Minibinder substitutions against a Streptomyces RICIN domain-containing protein

Target, a RICIN domain-containing protein from an unclassified Streptomyces (possibly one domain of it): MKTHKRWAAVLGALAVGAGLMSGSSTPAVAHDASGPSPPAVVAQQFSLRLAGHPGQVANVRGASTENDAPVIQYDCGTADNELWRFVPKGIGYQIVAKSSGKCLNVRGGVGVGNPLIQYTCTAAGVDNDVWLPVWEPDRP

Starting binder: MRLVLAARSGRASAPEDPEPDSASGPSSRRGVPLGGNVVLEVTPVPSDDDDDDDAAALLERLRRDAEALR

Modelled complex:
Amino acid sequence: MKTHKRWAAVLGALAVGAGLMSGSSTPAVAHDASGPSPPAVVAQQFSLRLAGHPGQVANVRGASTENDAPVIQYDCGTADNELWRFVPKGIGYQIVAKSSGKCLNVRGGVGVGNPLIQYTCTAAGVDNDVWLPVWEPDRP
Amino acid sequence: MRLVLAARSGRASAPEDPEPDSASGPSSRRGVPLGGNVVLEVTPVPSDDDDDDDAAALLERLRRDAEALR
């Protein structure tokens, strides 16, 4: 219900294109001039639950704010070090810990068994700090 | 079907890091360190309001991206 408010403003922003059309009133507010992005896409926090253990989540160990801090499984809660947000990056997403502002990262590169850590987000995104959403078969 | 995350492939690694298990972690409360091939489900955290539409929008975008990558 709330989402329709912002999407309607996008319609008005299109009137800013080259050659304003006199036939349609420009949305007077020009929400696009200072129009914020939808907060849910950027600010919404998510838990990353282990598929085999839904009561456990990805957790930055000890709520560390340092690079190299391990990401562990831990009981789900509401602490900032268990909350993550998604930032679009290329074809995937950087996943940013609320506690530190650092990215979920595969230490040493994308390899089987390499540990998860938090690490400073790269500006352009690299293979081990950009994550792709994948549909997996539901296997208990 | 479930929506999970996988590390992106194709480029050189980030800066090299030391071993993850450095401290004395004997207690069961310390949890198990996760590996890069772990399957993680994206779950919205209930916010202070009825903004579940915003969470659903992100999940739907993640769903669409997953389908496009197949």
């Amino acid at each position: 219900m709330k989402t329709h408010k912002r999407w309607a403003a996008v319609l008005g922003a299109l009137a800013v294109g080259a050659g304003l059309m006199s036939g349609s009133s420009t949305p007077a507010v020009a929400h696009d001039a200072s129009g914020p992005s939808p907060p849910a896409v950027v600010a919404q926090q998510f838990s990353l639950r282990l598929a085999g253990h839904p009561g456990q989540v990805a957790n930055v160990r000890g709520a560390s704010t340092e690079n190299d801090a391990p990401v562990i499984q831990y009981d789900c809660g509401t602490a900032d070090n268990e909350l993550w947000r998604f930032v679009p990056k290329g074809i995937g997403y950087q996943i940013v810990a609320k506690s530190s502002g650092k990215c979920l990262n595969v230490r040493g590169g994308v390899g089987v068994g390499n540990p998860l850590i938090q690490y400073t987000c790269t500006a352009a995104g690299v293979d081990n700090d950009v994550w792709l959403p994948v549909w997996e078969p539901d296997r208990p | 079907m479930r929506l999970v995350l996988a590390a992106r492939s194709g480029r050189a690694s980030a800066p090299e890091d030391p071993e993850p298990d450095s401290a004395s972690g004997p207690s069961s409360r310390r949890g198990v360190p996760l590996g890069g091939n772990v399957v993680l489900e994206v779950t919205p955290v209930p916010s202070d309001d009825d903004d579940d539409d915003d969470a659903a929008a992100l999940l739907e975008r993640l769903r669409r991206d997953a389908e496009a990558l197949r």

All structures and effects on binding described here are computational predictions, not measurements.

1. After V4R/S9N, the binder is predicted to bind much as before. In the first strand, R4 keeps valine's backbone hydrogen bond to target V134 but loses the packing against it, while N9 reaches target V110. The backbone pairing may matter more here than the side chain. The starting design remains the parent sequence.

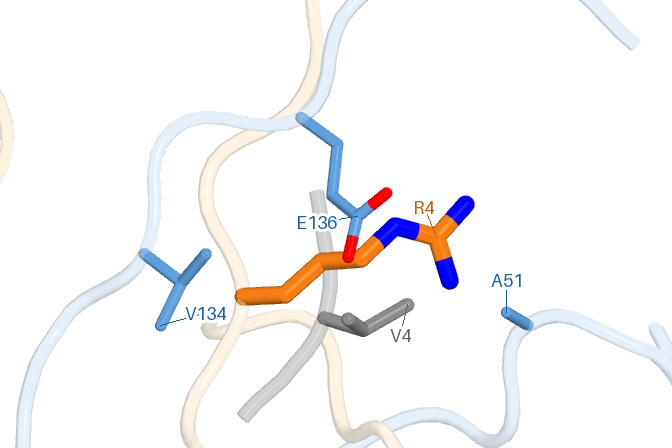
V4R near target V134 and E136, with the old side chain gray, the new one orange and target residues blue. Throughout, dashed lines are the polar contacts of just the one model drawn; the description keeps to bonds found in a majority of the models.

2. Predicted affinity is essentially unchanged by V32N/D51T, and neither is kept. Like valine, loop residue N32 lies against target Q73 and hydrogen-bonds to it through the backbone, which either side chain allows. T51 only grazes target Q44.

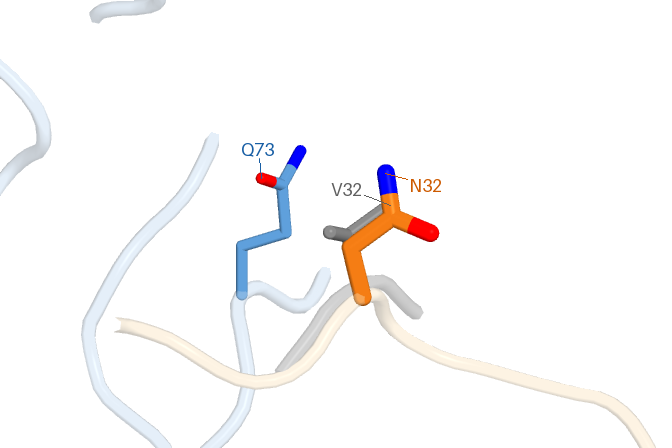
V32N beside target Q73.

3. Carrying A7V/G35V, the binder forms a modelled interaction that roughly matches that of the parent sequence, which stays. V7 adds target V106 to alanine's hydrophobic neighbors, V110 and W131, and V35 meets target G113 and N114. Binder L5 loses target W131, perhaps offsetting these gains.

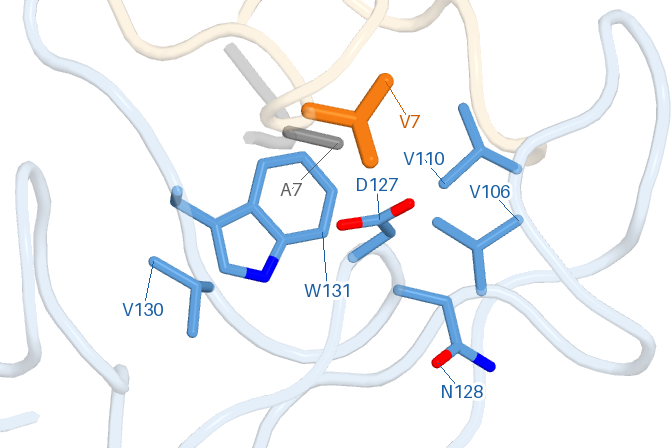
A7V with target V106, V110 and W131.

4. Taking on P18G/V38I/A66L is predicted to weaken binding, so all are dropped. In the parent sequence, helix residue A66 sits against target P133, V134 and W135, V38 is peripheral and P18 has no steady contact. Leucine may crowd the alanine site, but the variant has no reliable pose to confirm this.

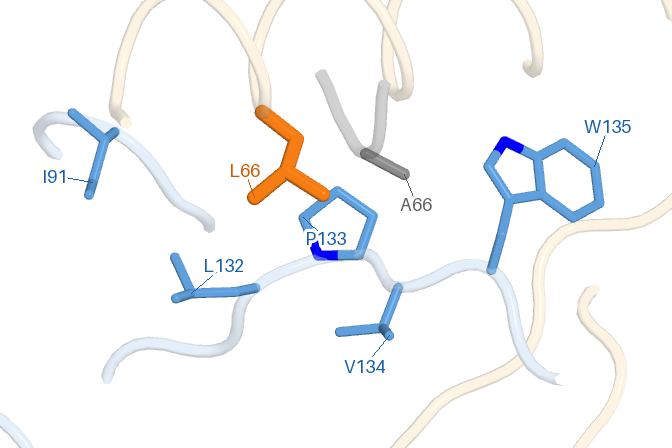
A66L, overlaid on the earlier pose, with target P133, V134 and W135.

5. After M1I/P18L/L59E, the binder is predicted to bind more loosely, and the parent sequence stands. M1 had rested on target W135, E136 and P137, and helix residue L59 on target F46. A charge beside that aromatic ring could be costly, though the variant cannot be placed confidently and P18, away from the interface, also changes.

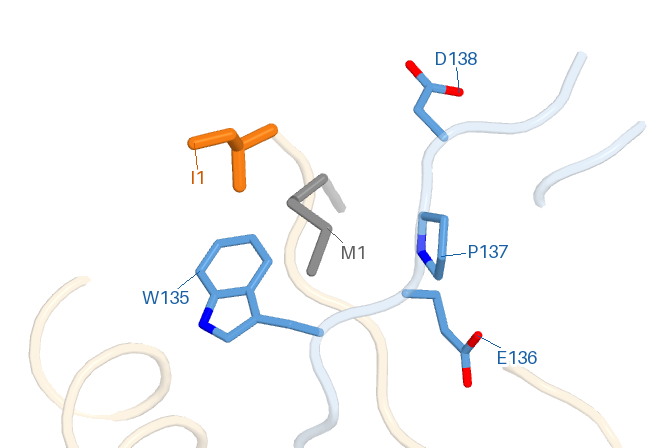
M1I, overlaid on the earlier pose, with target W135, E136 and P137.

6. Computed affinity stays about level with V4A/P44A, which is not retained. A4 gives up packing against target V134 but preserves the backbone hydrogen bond, and A44 touches target F46 as proline did. Both strand positions seem to tolerate a small side chain.

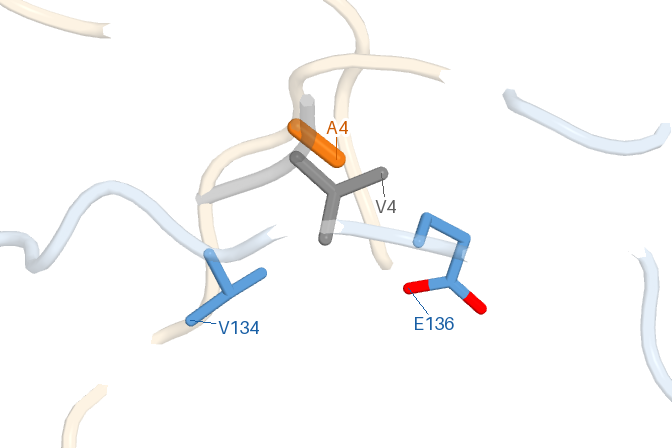
V4A beside target V134 and E136.

7. With S22R/G36I/L58A, the predicted interaction is stronger, and this becomes the parent sequence. Loop residue I36 keeps glycine's backbone hydrogen bond to target N114 and adds a side chain against V106, V110, V112 and G113. In the helix, A58 trades target F46 and F86 for V41 and Q44, while R22 makes no steady contact. Covering the valine-rich patch is a plausible source of the gain, though I36 is not tested alone.

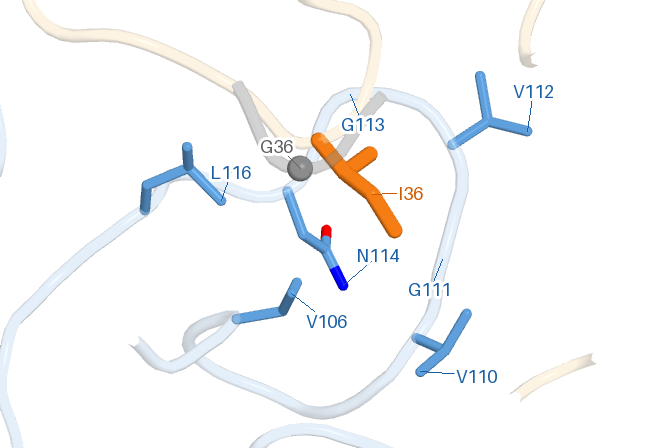
G36I among target V106, V110, V112, G113 and N114.

8. Adopting A7F/R61A would bring little change in predicted binding, and the parent sequence stays. F7 extends from target V110 to V106 and W131, but binder R8 loses its hold on target D127 and V130. Shortening helix residue R61 also leaves little contact with target V41, so gains and losses may cancel.

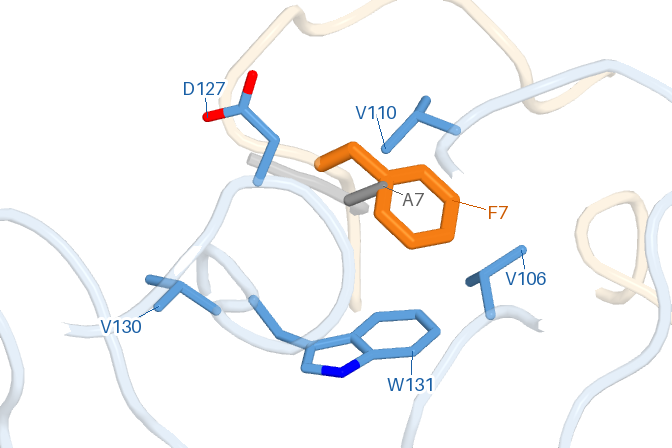
A7F with target V106, V110 and W131.

9. After P26E/R30P, the binder is expected to bind about as before, and neither is kept. Proline removes R30's salt bridge to target D75 and its contact with Y74, suggesting that this loop interaction contributes little. Position 26 has no steady partner either way.

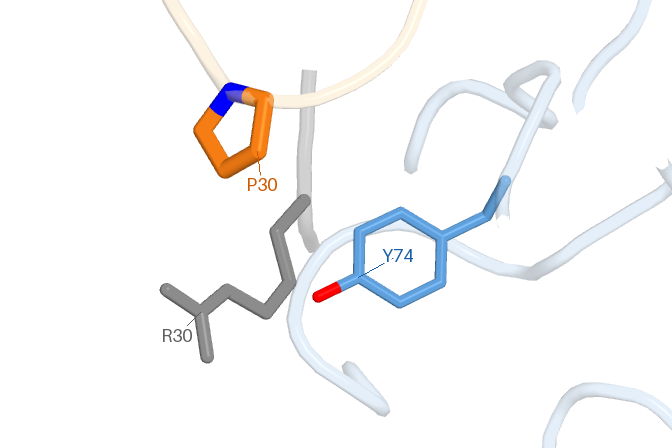
R30P near target Y74, with the old binder overlaid on the new pose.

10. Predicted affinity falls sharply with L40F/A58L/L62Q, and the set is discarded. L40, in the second strand, had nestled against target L48 and L50, and helix residue L62 against target V41, F46, F86 and Y93. A bulkier ring or a polar amide could disrupt these largely hydrophobic sites, whereas L58 merely restores the starting residue. Without a dependable pose, the cause remains uncertain.

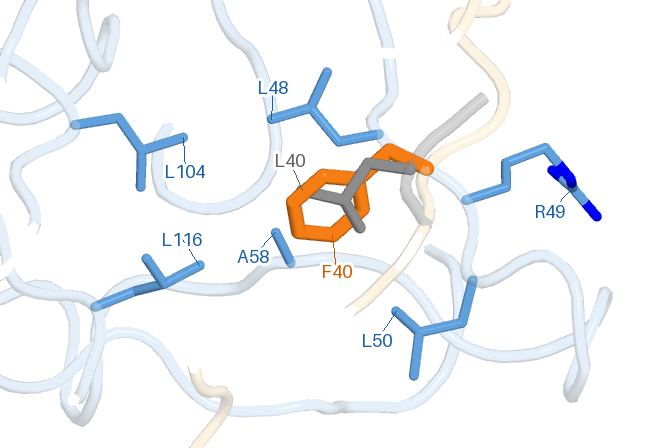
L40F with target L48, L50, A58 and L116.

11. Carrying L3M/L5K/V45Y, the binder forms a weaker modelled interaction than the parent sequence, which stays. K5 leaves the pocket that leucine filled between target L48, F86, I95 and W131, probably because a charge is poorly tolerated there. The pose shifts, M3 loses target V134 and W135, and the first strand loses backbone bonds to target L132 and V134. Y45 keeps valine's backbone bonds to target Q44 and Q45.

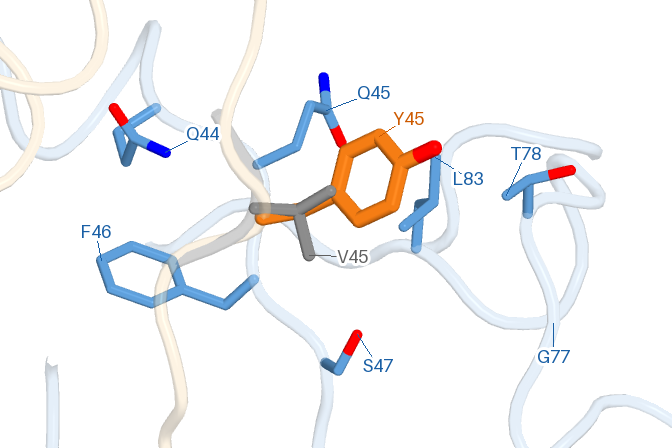
V45Y with target Q44, Q45, F46, T78 and L83.

12. Introducing V4L/E16Q/N37F would reduce predicted binding, so none is carried forward. L4 keeps the backbone bond to target V134 but no longer packs against it, F37 meets target V112, and Q16 has no steady contact. Binder R2 and R8 lose salt bridges to target E136 and D127, but these changes do not clearly explain the decline.

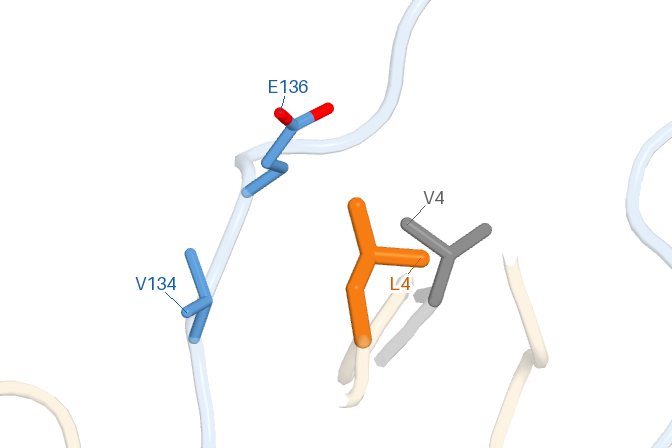
V4L beside target V134 and E136.

13. After A7M/E67D, the binder is predicted to bind tighter and becomes the parent sequence. M7 reaches beyond target V110 to V106, N128 and W131, while helix residue D67 hydrogen-bonds to target W135, which glutamate only brushed. Valine and phenylalanine at position 7 reached similar hydrophobic residues without a net gain, so methionine's flexibility, the new hydrogen bond or both may be responsible.

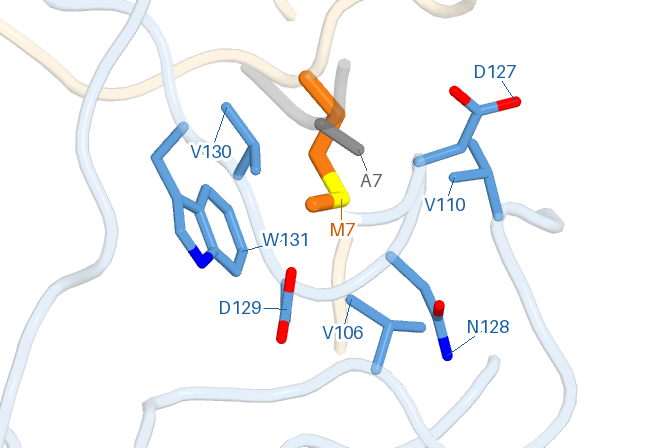
A7M with target V106, V110, N128 and W131.

14. Computed affinity drops with L3R/V4R/V32A, leaving the parent sequence in place. R3 retains only target W135 of leucine's partners, losing P133 and V134. The first strand slips in register, with R4 now pairing with target E136 instead of V134. A32 preserves the backbone bond to target Q73, so the strand is the likelier source of trouble.

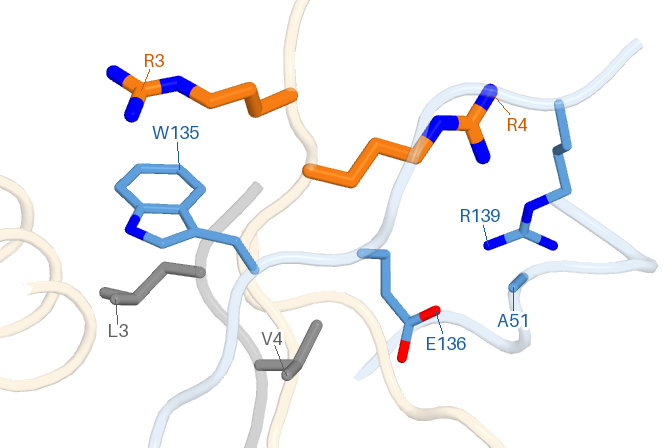
L3R and V4R near target W135, E136 and R139, with the old binder overlaid on the new pose.

15. With V4R/G10I/D65L, the predicted interaction is weaker, and the set is dropped. R4 gains a salt bridge to target E136, and I10 reaches target V110. However, L65 cannot make aspartate's hydrogen bond to target Y93, and binder D67 loses its bond to target W135. Since V4R appeared in a neutral trial earlier, these helix losses are the more plausible explanation.

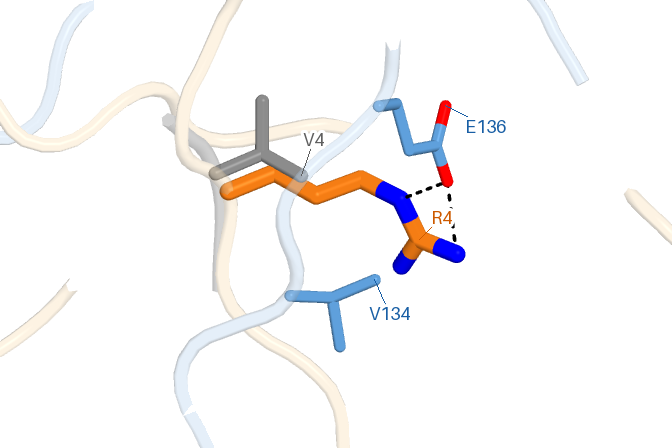
V4R beside target V134 and E136.

16. Were the binder to take on L3R/P26E, the predicted result would be a loss of binding, so the parent sequence stays. R3 again loses target P133 and V134, and binder R2 moves its backbone pairing from target E136 to D138. P26 scarcely touched the target and P26E was tolerated earlier, which points to arginine as a poor replacement for L3.

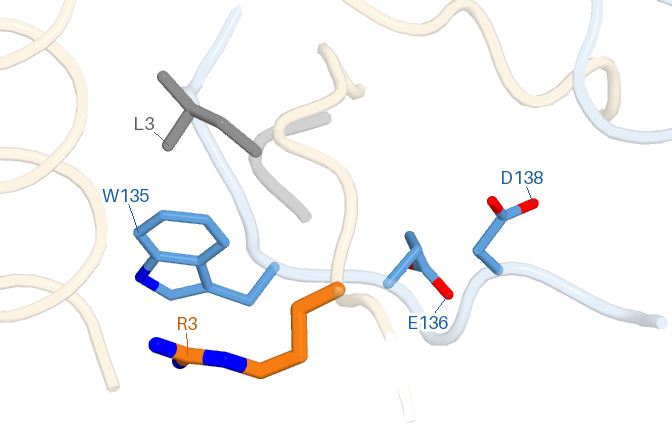
L3R near target W135, E136 and D138, with the old binder overlaid on the new pose.

17. After S9N/D50V/R63E, the binder is predicted to bind much more tightly, and all are kept. N9, replacing a serine that grazed target V110, hydrogen-bonds to target D127. Loop residue V50 puts a nonpolar side chain against target A43, whereas aspartate only brushed target K5, and E63 lies on target W135 as arginine did. S9N brought no net gain alongside V4R earlier, so context may matter, and no single substitution can be credited.

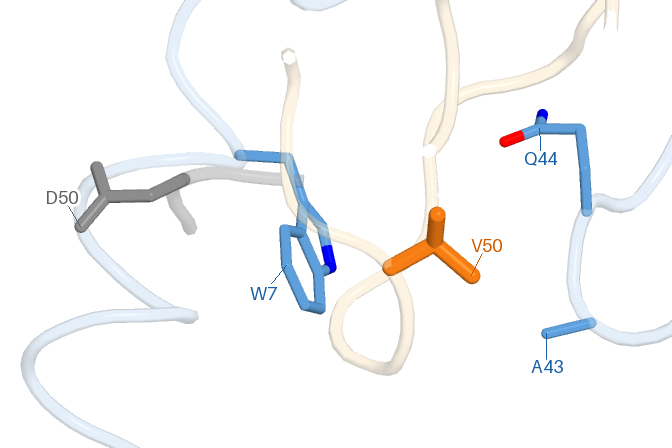
D50V near target A43 and Q44, with the old binder overlaid on the new pose.

The best design overall carries A7M/S9N/S22R/G36I/D50V/L58A/R63E/E67D and is predicted to bind far better than the start, with a confidently modelled interface: MRLVLAMRNGRASAPEDPEPDRASGPSSRRGVPLGINVVLEVTPVPSDDVDDDDAAAALERLERDADALR

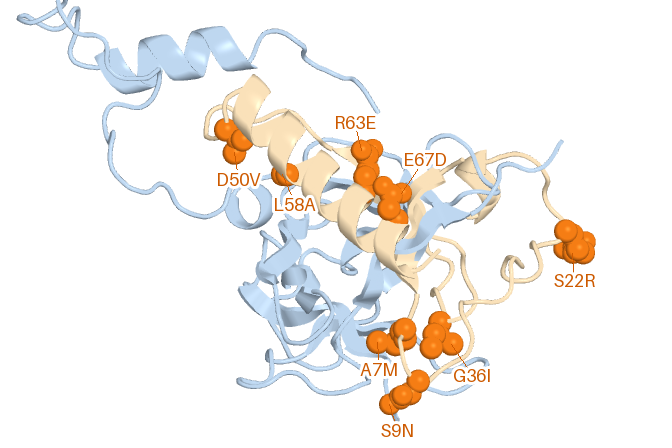
The final complex, with the target pale blue, the binder pale orange and side chains that differ from the start as orange spheres.

The predictions favor a binder that pairs its backbone with the target and fills the hydrophobic sites alongside. Binder R2, V4 and A6 pair with target E136, V134 and L132, while V39, E41 and T43 pair with target A51, R49 and S47. Leucine suits binder position 3 against target P133 and W135, position 5 in the pocket around F86 and W131, position 40 against L48 and L50, and position 62 against F46, F86 and Y93. The unvaried binder L34 also makes extensive contact around target V71 and L116.

Nonpolar side chains appear to suit binder loops too, with M7 and I36 at target V106 and V110, and V50 at target A43. The favored design adds hydrogen bonds from binder N9, D65 and D67 to target D127, Y93 and W135, respectively. The predictions argue against charged or polar replacements at binder positions 3, 5, 59 and 62, extra bulk at 40 and 66, and shifts in the first strand's register. Most of these preferences are inferred from combined substitutions, so they remain provisional.